# A nanobody against a short chain dehydrogenase from leotiomyceta

Target sequence: MSGVSNPPTVLITGAAGGLGRVLATAFLSQGANVAVCDINDDRLTETSNLWAEQYSGKFSVHKTDVSSLSDTECLIRSVTEKFGRLDILINNAAVLDKFDSAGTCSLEIWNNTLRVNLTGAFICTKVAVNTMQAQIPPGGSIINIGSNASVLGVSAGLAYTVSKHGILALTRSTAAFYLEHDITCMMLQLGALQSTNMQDTMADGVNLEGLGMIEKYMPRFKPGFSDVPLADVAKFCVMLMYRDLAKTLNGAAVPLNRNWPAGI

Starting nanobody, numbered sequentially like the target: QVQLVESGGGLVQAEGSLRLSCLVSGDGFDIATLGWYRQAPGKQREFVARIDLLDVTDYADSVRGRFTISKDNSKKTLYLQMGSLQPEDTAVYYCRLTGYGDYWGQGTQVTVSS

The two are predicted to dock like this:
């Protein structure tokens, strides 16, 4: 990457497919060293094979349960051993719920959604900030993948909505506590993402009444106009390799949603 | 299901120019690395040019400065503008989509006469 004497090291969770793989590929395109983790070994192997010809020596893939502290400690240790430091963490790993309301959401779905989306992001953040403080020179940045559901009550089911509101809080708290440690934290508030055949994580057993409530906001949804290309999210994220921009965005929740749903 | 269809090949005199197109159907165009490869008679397929999701381009040394790769996301079409063509550029040209699967077109023949 032009103008960077040492390439930054980026870790992206949930990155063996979907948005995470697109983000990882964009950082590789910009000359970064990129580590990705996921729970799906087959998809990690596929990802490694896709990058092998062009990005040999610039990436690593890791099977990791982000909700496990010991897994995450091993992950970040492996990343720093291979690439020398951690400069950017992207908390992208997440699961959708079943579009349930409070009365219909099972404790199993509630616990699993919070475990992955919120506790996992907290654990990765915890290990990352301690690593970033200890490395030489210290510092780094964290990009949290949030949602319209981080600020709205009806763009997703209850458990997902609570977890993404929690990501906003995690972002703000981390930005505040680490201001003087040269560690920044910001959240992307994503809208609907364009389909790319990477949506194989859509859960079976969707609550149709809950989905119907969400669909009430869809009268203004226009495919191709309201939905966000994954490449646009990637373009935004790679700009945060500029440390001064990352500092300017510290603590921010930035909408990337093409103004949909507008007027809620 | 991703399909790639090349067009624009043909016979051209040395020092001439030609523009190849590759129409992509299916998903993944805007997030992929898109490229051109070529295979001359009796030789192995070789890299020519590529463009990625951030419009970063790369070229084989043999074509740098003479060929320009570009794409149009709205038309899902990859282009190769070939200038200052030489007989050594004679080959079947293939487009390739990678980074979200690995897909190849059927190829289009380019023949450069002296």
């Amino acid at each position: 990457m032009s103008g960077v004497s040492n390439p930054p090291t980026v870790l992206i969770t949930g990155a063996a497919g979907g948005l995470g793989r697109v983000l990882a590929t964009a950082f590789l395109s910009q000359g970064a060293n990129v580590a990705v983790c996921d729970i799906n070994d087959d998809r990690l192997t596929e990802t490694s094979n896709l990058w092998a010809e062009q990005y040999s020596g610039k990436f690593s893939v890791h099977k990791t349960d982000v909700s496990s502290l010991s897994d995450t400690e091993c992950l970040i240790r492996s990343v720093t051993e291979k690439f020398g430091r951690l400069d950017i963490l992207i908390n992208n790993a997440a699961v959708l719920d079943k579009f349930d309301s409070a009365g219909t959401c099972s404790l199993e779905i509630w616990n699993n959604t919070l475990r992955v989306n919120l506790t996992g992001a907290f654990i990765c953040t915890k290990v990352a900030v301690n690593t970033m403080q200890a490395q030489i020179p210290p510092g780094g940045s964290i990009i949290n993948i949030g949602s319209n559901a981080s600020v709205l009550g009806v763009s997703a089911g209850l458990a997902y909505t609570v977890s993404k509101h929690g990501i906003l809080a995690l972002t703000r708290s981390t930005a505040a506590f680490y201001l003087e440690h040269d560690i920044t934290c910001m959240m992307l508030q994503l809208g609907a993402l364009q389909s790319t055949n990477m949506q194989d994580t859509m859960a079976d057993g969707v609550n149709l009444e809950g989905l119907g409530m969400i669909e009430k906001y869809m009268p203004r949804f226009k495919p191709g106009f309201s939905d966000v290309p994954l490449a646009d999210v990637a373009k935004f994220c790679v700009m945060l390799m500029y440390r001064d921009l990352a500092k300017t965005l510290n603590g921010a929740a930035v909408p990337l949603n093409r103004n949909w749903p507008a007027g809620i | 299901q991703v399909q790639l269809v090349e067009s624009g090949g043909g016979l051209v005199q040395a020092e001439g120019s030609l523009r190849l197109s590759c129409l992509v159907s299916g998903d993944g165009f805007d997030i992929a690395t898109l490229g051109w490869y070529r295979q001359a008679p009796g030789k192995q397929r070789e890299f020519v040019a590529r463009i990625d999701l951030l419009d970063v381009t790369d070229y084989a040394d043999s074509v740098r400065g003479r060929f320009t790769i570009s794409k149009d996301n709205s038309k899902k079409t990859l282009y190769l503008q070939m200038g200052s063509l030489q007989p050594e550029d004679t080959a079947v040209y293939y487009c390739r989509l990678t980074g979200y699967g690995d897909y190849w077109g059927q190829g289009t023949q380019v023949t450069v006469s002296s």

All structures and outcomes here came from computation, and none was measured in an assay.

## The three CDR loops

The first design combined p.Asp30Gln in CDR1 with p.Leu53Tyr in CDR2 and was predicted to be severely damaging. In the parent, the starting nanobody, Asp30 only grazed target Pro229 and Ala231, while Leu53 rested on target Ala26. The mutant could not be placed reliably. Tyrosine may have been too bulky there, but neither mutation was tested alone.

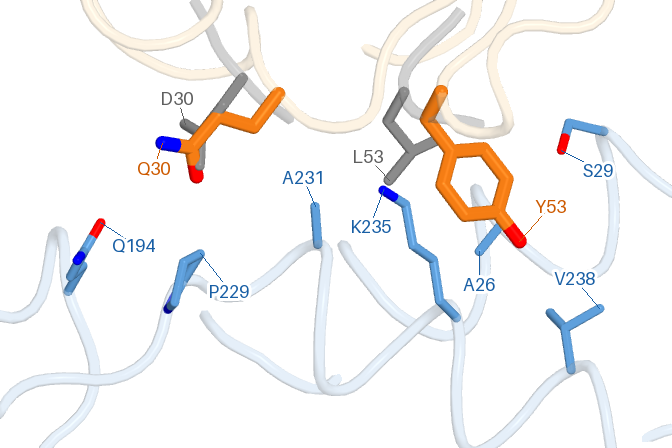
The p.Leu53Tyr and p.Asp30Gln sites near target Ala26, Pro229 and Ala231, with old side chains gray, new ones orange and target residues blue. Throughout, dashed lines are the polar contacts of just the one model drawn; the description keeps to bonds found in a majority of the models.

With p.Tyr100Asp in CDR3, predicted binding was improved. The tyrosine had lain against target Thr196, Asn197 and Met198 and hydrogen-bonded to the Asn197 backbone. Aspartate instead formed a salt bridge with target Arg21, and binder Thr98 gained packing on target Leu50. A short acidic side chain seemed to suit this basic neighborhood, and this design became the parent.

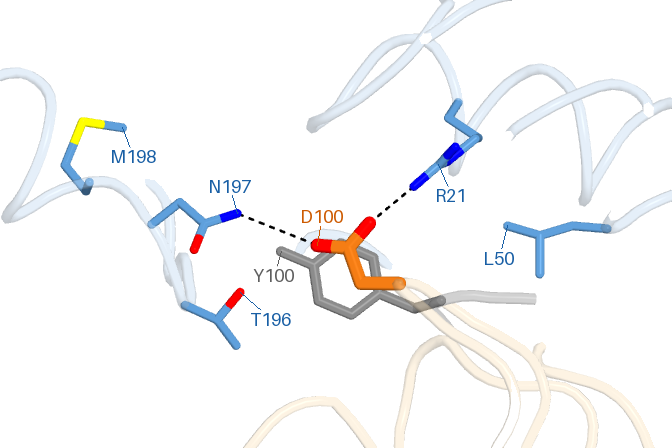
The p.Tyr100Asp site with target Arg21, Leu50, Thr196, Asn197 and Met198.

## CDR2 and the target helices

The calculation strongly disfavored p.Leu54Val. Leucine had reached target Ala26, Gln30, Lys235 and Val238, whereas valine packed on Ala234 and Lys235. Binder Asp52 gained packing on target Ser29 and binder Asp55 paired with Lys235, but binder Tyr37 lost its hydrogen bond to target Glu53 and Thr98 left Leu50. The shorter, β-branched residue probably spanned this surface poorly and shifted the nanobody.

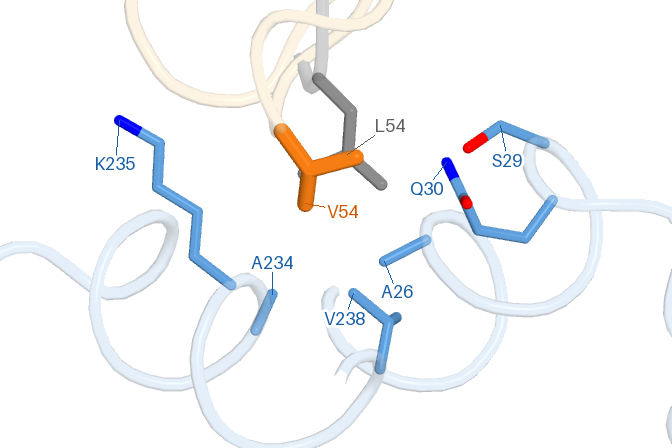
The p.Leu54Val site among target Ala26, Gln30, Ala234, Lys235 and Val238.

Pairing p.Leu54Thr with p.Asp102Glu in CDR3 greatly reduced predicted binding. Threonine packed on target Ala26 and Ser29 and hydrogen-bonded to Ser29 and Gln30, but gave up Lys235 and Val238. Binder residue 102 only brushed target Leu50, before and after. The new hydrogen bonds may have been a poor exchange for nonpolar packing, although the glutamate could also have contributed.

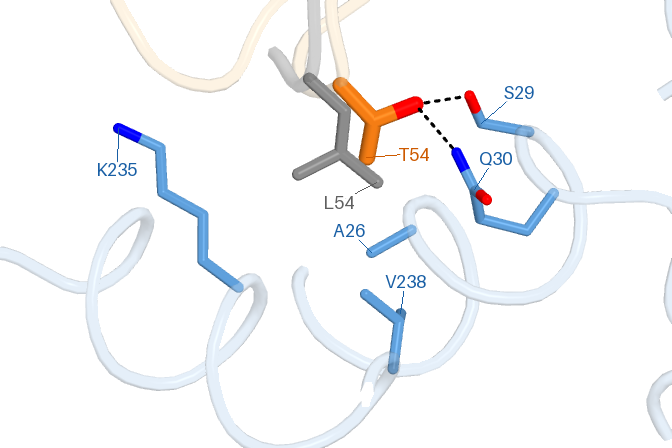
The p.Leu54Thr site with target Ala26, Ser29, Gln30, Lys235 and Val238.

A design carrying p.Gly28Ser in CDR1 and p.Leu54Tyr was heavily disfavored by the calculation. Gly28 had made no lasting contact with the target, and no dependable complex emerged to show what either new residue did. A rigid ring might not fit where leucine had, while replacing glycine might restrict the loop's backbone.

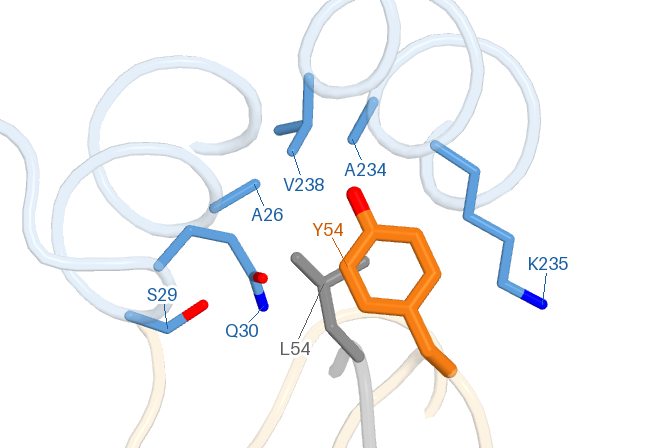
The p.Leu54Tyr site with target Ala26, Ser29, Gln30, Ala234, Lys235 and Val238.

## CDR3 around target Leu50 and Glu53

On its own, p.Arg96Lys was predicted to be highly damaging. Arginine had formed a salt bridge with target Glu53, and with lysine the binding mode became uncertain. Since the charge was preserved, the likely requirement was arginine's reach or its flat guanidinium group, which can engage both oxygens of a carboxylate.

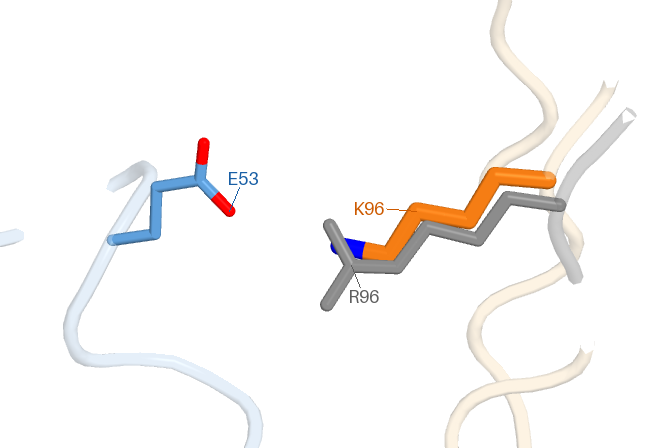
The p.Arg96Lys site and target Glu53.

The mutation p.Thr98Ile was predicted to be advantageous. Both residues packed on target Leu50, but isoleucine kept the β-branch while replacing a hydroxyl with hydrocarbon, plausibly a better match for leucine. Binder Ile31 also gained contact with target Leu230. This design, with Ile98 and Asp100, became the parent.

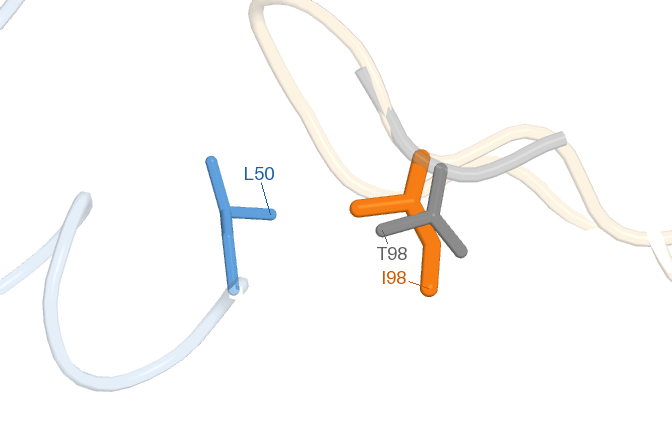
The p.Thr98Ile site and target Leu50.

Predicted binding was reduced by p.Asp102Tyr. Where aspartate had scarcely met target Leu50, tyrosine packed against it and hydrogen-bonded to the backbone of target Asn49. However, binder Tyr37, in the framework, stopped packing on target Glu53. That loss may have outweighed the local gains, though the contacts did not fully explain the result.

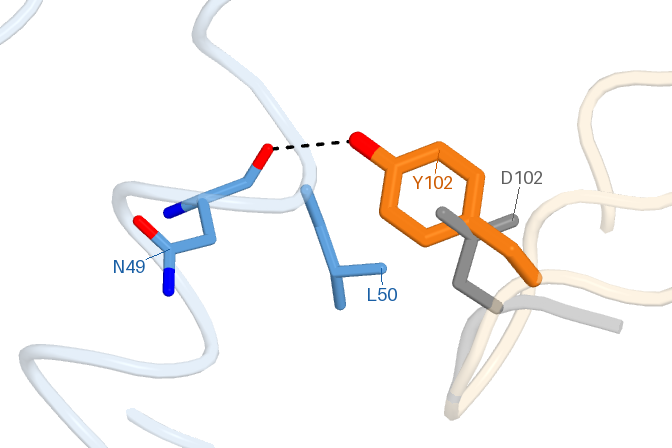
The p.Asp102Tyr site with target Asn49 and Leu50.

Combining p.Leu54Tyr with p.Asp100Ile was strongly disfavored by the calculation. In this parent, Leu54 packed on target Ala26 and Gln30, and Asp100 formed salt bridges with target Arg21 and Arg43. The mutant had no trustworthy placement. Isoleucine could not supply those charge pairs, and Tyr54 had already appeared in a poorly rated design, so either might have been responsible.

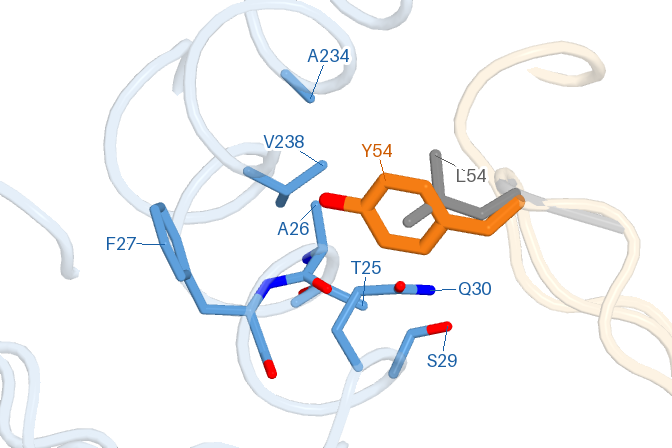
The p.Leu54Tyr variant laid onto the earlier design's pose, with target Ala26, Gln30 and neighboring residues.

## CDR1 and the surface around target Val22

Together, p.Ile31Thr in CDR1 and p.Leu53Thr sharply reduced predicted binding. Ile31 had packed on target Val22, Thr196, Leu230 and Ala231, and Leu53 on target Thr25 and Ala26. No convincing complex was obtained. Both mutations put smaller, more polar residues against a largely nonpolar surface, a plausible cost that could not be divided between them.

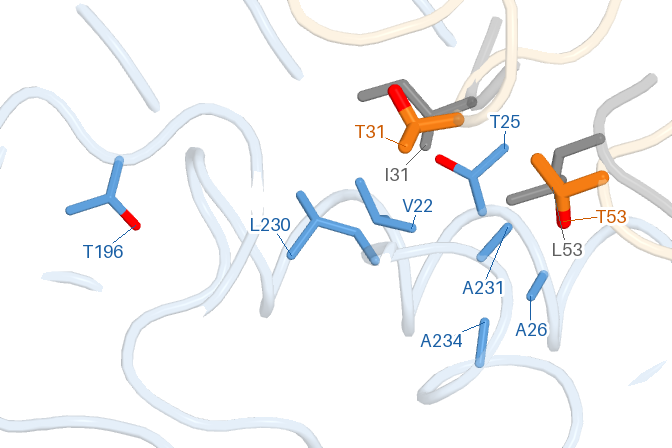
The p.Ile31Thr and p.Leu53Thr sites with target Val22, Thr25, Ala26, Thr196, Leu230 and Ala231.

Together, p.Gly28Gln and p.Ile31Tyr were favored by the calculation. Gly28 had skimmed target Thr196, and glutamine found no steady partner. Tyr31 kept target Val22 and Leu230, exchanging Thr196 and Ala231 for Ser195. Binder Asp27 moved its packing from Thr196 to Ser195 and gained a backbone hydrogen bond there, while binder Leu53 picked up Ala231. Asp100 lost its salt bridge with Arg21. CDR1 appeared to have settled into a better arrangement, though neither mutation could be credited separately. Both were carried into the new parent.

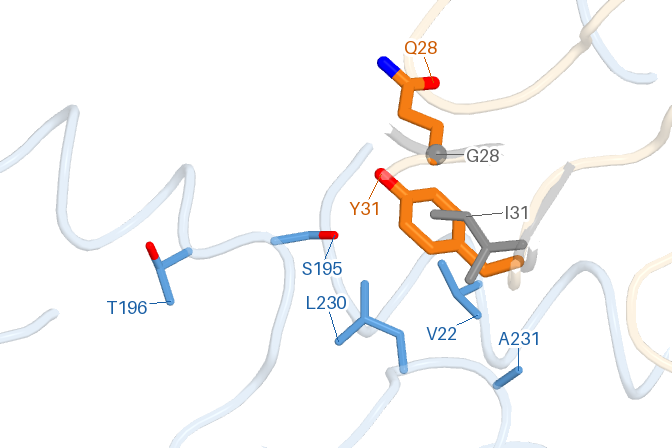
The p.Ile31Tyr and p.Gly28Gln sites with target Val22, Ser195, Thr196, Leu230 and Ala231.

## Across the binding face

The pair p.Leu54Ile and p.Ile98Ser was predicted to be very damaging and left the nanobody's position unresolved. Leu54 had covered target Ala26, Gln30, Lys235 and Val238, and Ile98 had rested on target Leu50. Isoleucine branches closer to the backbone than leucine, and serine offers little nonpolar surface, so packing could have suffered at either site.

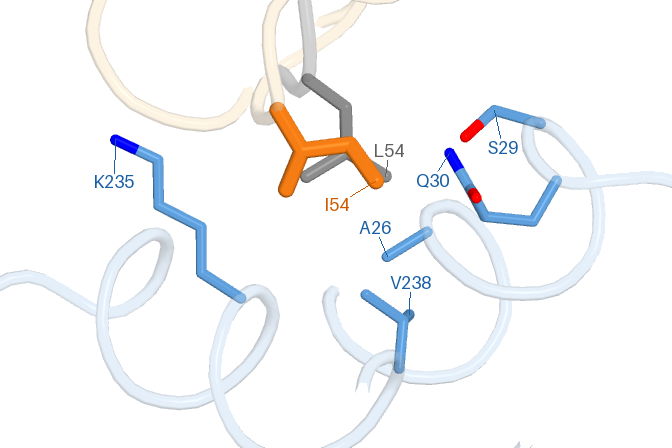
The p.Leu54Ile site with target Ala26, Ser29, Gln30, Lys235 and Val238.

With p.Leu54Glu and p.Arg96His, predicted binding fell steeply. No reliable model showed what replaced the packing of Leu54 or the salt bridge from Arg96 to target Glu53. Glutamate brought charge to a partly nonpolar patch, and histidine is shorter than arginine and mostly neutral. Either change could have accounted for the loss.

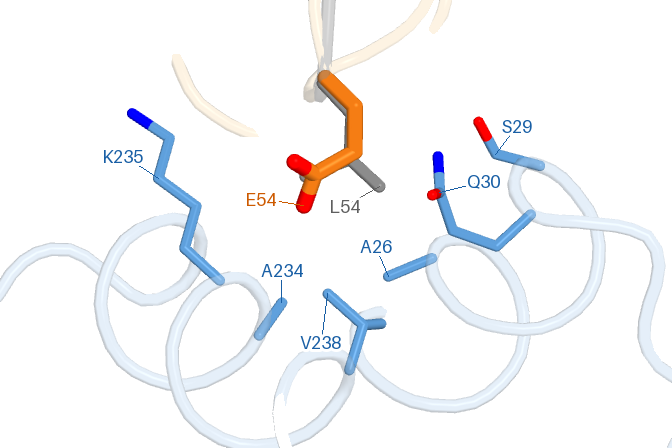
The p.Leu54Glu variant laid onto the earlier design's pose, with target Ala26, Gln30, Lys235 and Val238.

The calculation strongly disfavored p.Asp27Gln combined with p.Ile98Trp. Glutamine still packed on target Ser195 but lacked the hydrogen bonds that Asp27 had made there. Tryptophan stayed on target Leu50, while binder Asp100 lost a backbone hydrogen bond to target Arg21. The longer glutamine may have disturbed CDR1, or the bulky indole may have displaced CDR3.

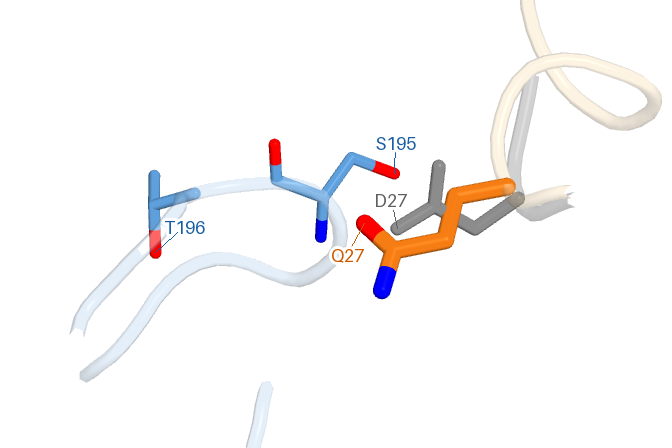
The p.Asp27Gln site with target Ser195 and Thr196.

Alone, p.Tyr31Glu was predicted to be damaging. Glutamate still touched target Val22 and Leu230 but not Ser195, and binder Asp27 lost its backbone hydrogen bond to that serine. Asp100 traded its backbone hydrogen bond to target Arg21 for a salt bridge, but came close to the like-charged target Glu46. An uncharged ring probably suited this nonpolar site better than a carboxylate.

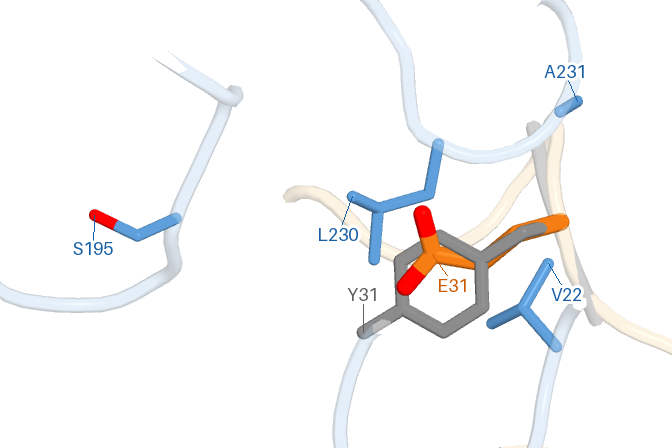
The p.Tyr31Glu site with target Val22, Ser195, Leu230 and Ala231.

## The complete interface

The best design carried p.Gly28Gln, p.Ile31Tyr, p.Thr98Ile and p.Tyr100Asp. Its complex was modelled with confidence, and its predicted binding was greatly improved over the start.

Final sequence: QVQLVESGGGLVQAEGSLRLSCLVSGDQFDYATLGWYRQAPGKQREFVARIDLLDVTDYADSVRGRFTISKDNSKKTLYLQMGSLQPEDTAVYYCRLIGDGDYWGQGTQVTVSS

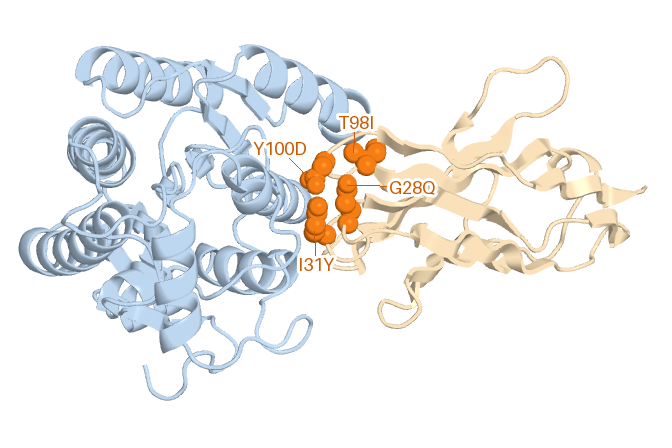
The whole final complex, with the target pale blue, the binder pale orange and side chains that differ from the start as orange spheres.

The predictions favored a nonpolar group of binder residues: Tyr31 on target Val22 and Leu230, Leu53 on Thr25, Ala26 and Ala231, and Leu54 spanning Ala26, Gln30, Lys235 and Val238. Every design that replaced either leucine was strongly disfavored, although only Val54 was tested alone. In CDR3, the calculation preferred isoleucine to threonine at 98, against target Leu50.

Among polar contacts, the predictions favored arginine at binder position 96 for target Glu53, and aspartate over tyrosine at 100, near target Arg21, even though that salt bridge did not persist. Binder Asp27 hydrogen-bonded to target Ser195. Binder Tyr37 and Arg50 also engaged Glu53, and Asp52 hydrogen-bonded to target Ser29, but these three were never varied.

The clearest changes to avoid, by these predictions, were valine at binder position 54, lysine at 96, glutamate at 31 and tyrosine at 102. Keeping a side chain's general character was not always enough, and neither was adding a local contact when others were lost.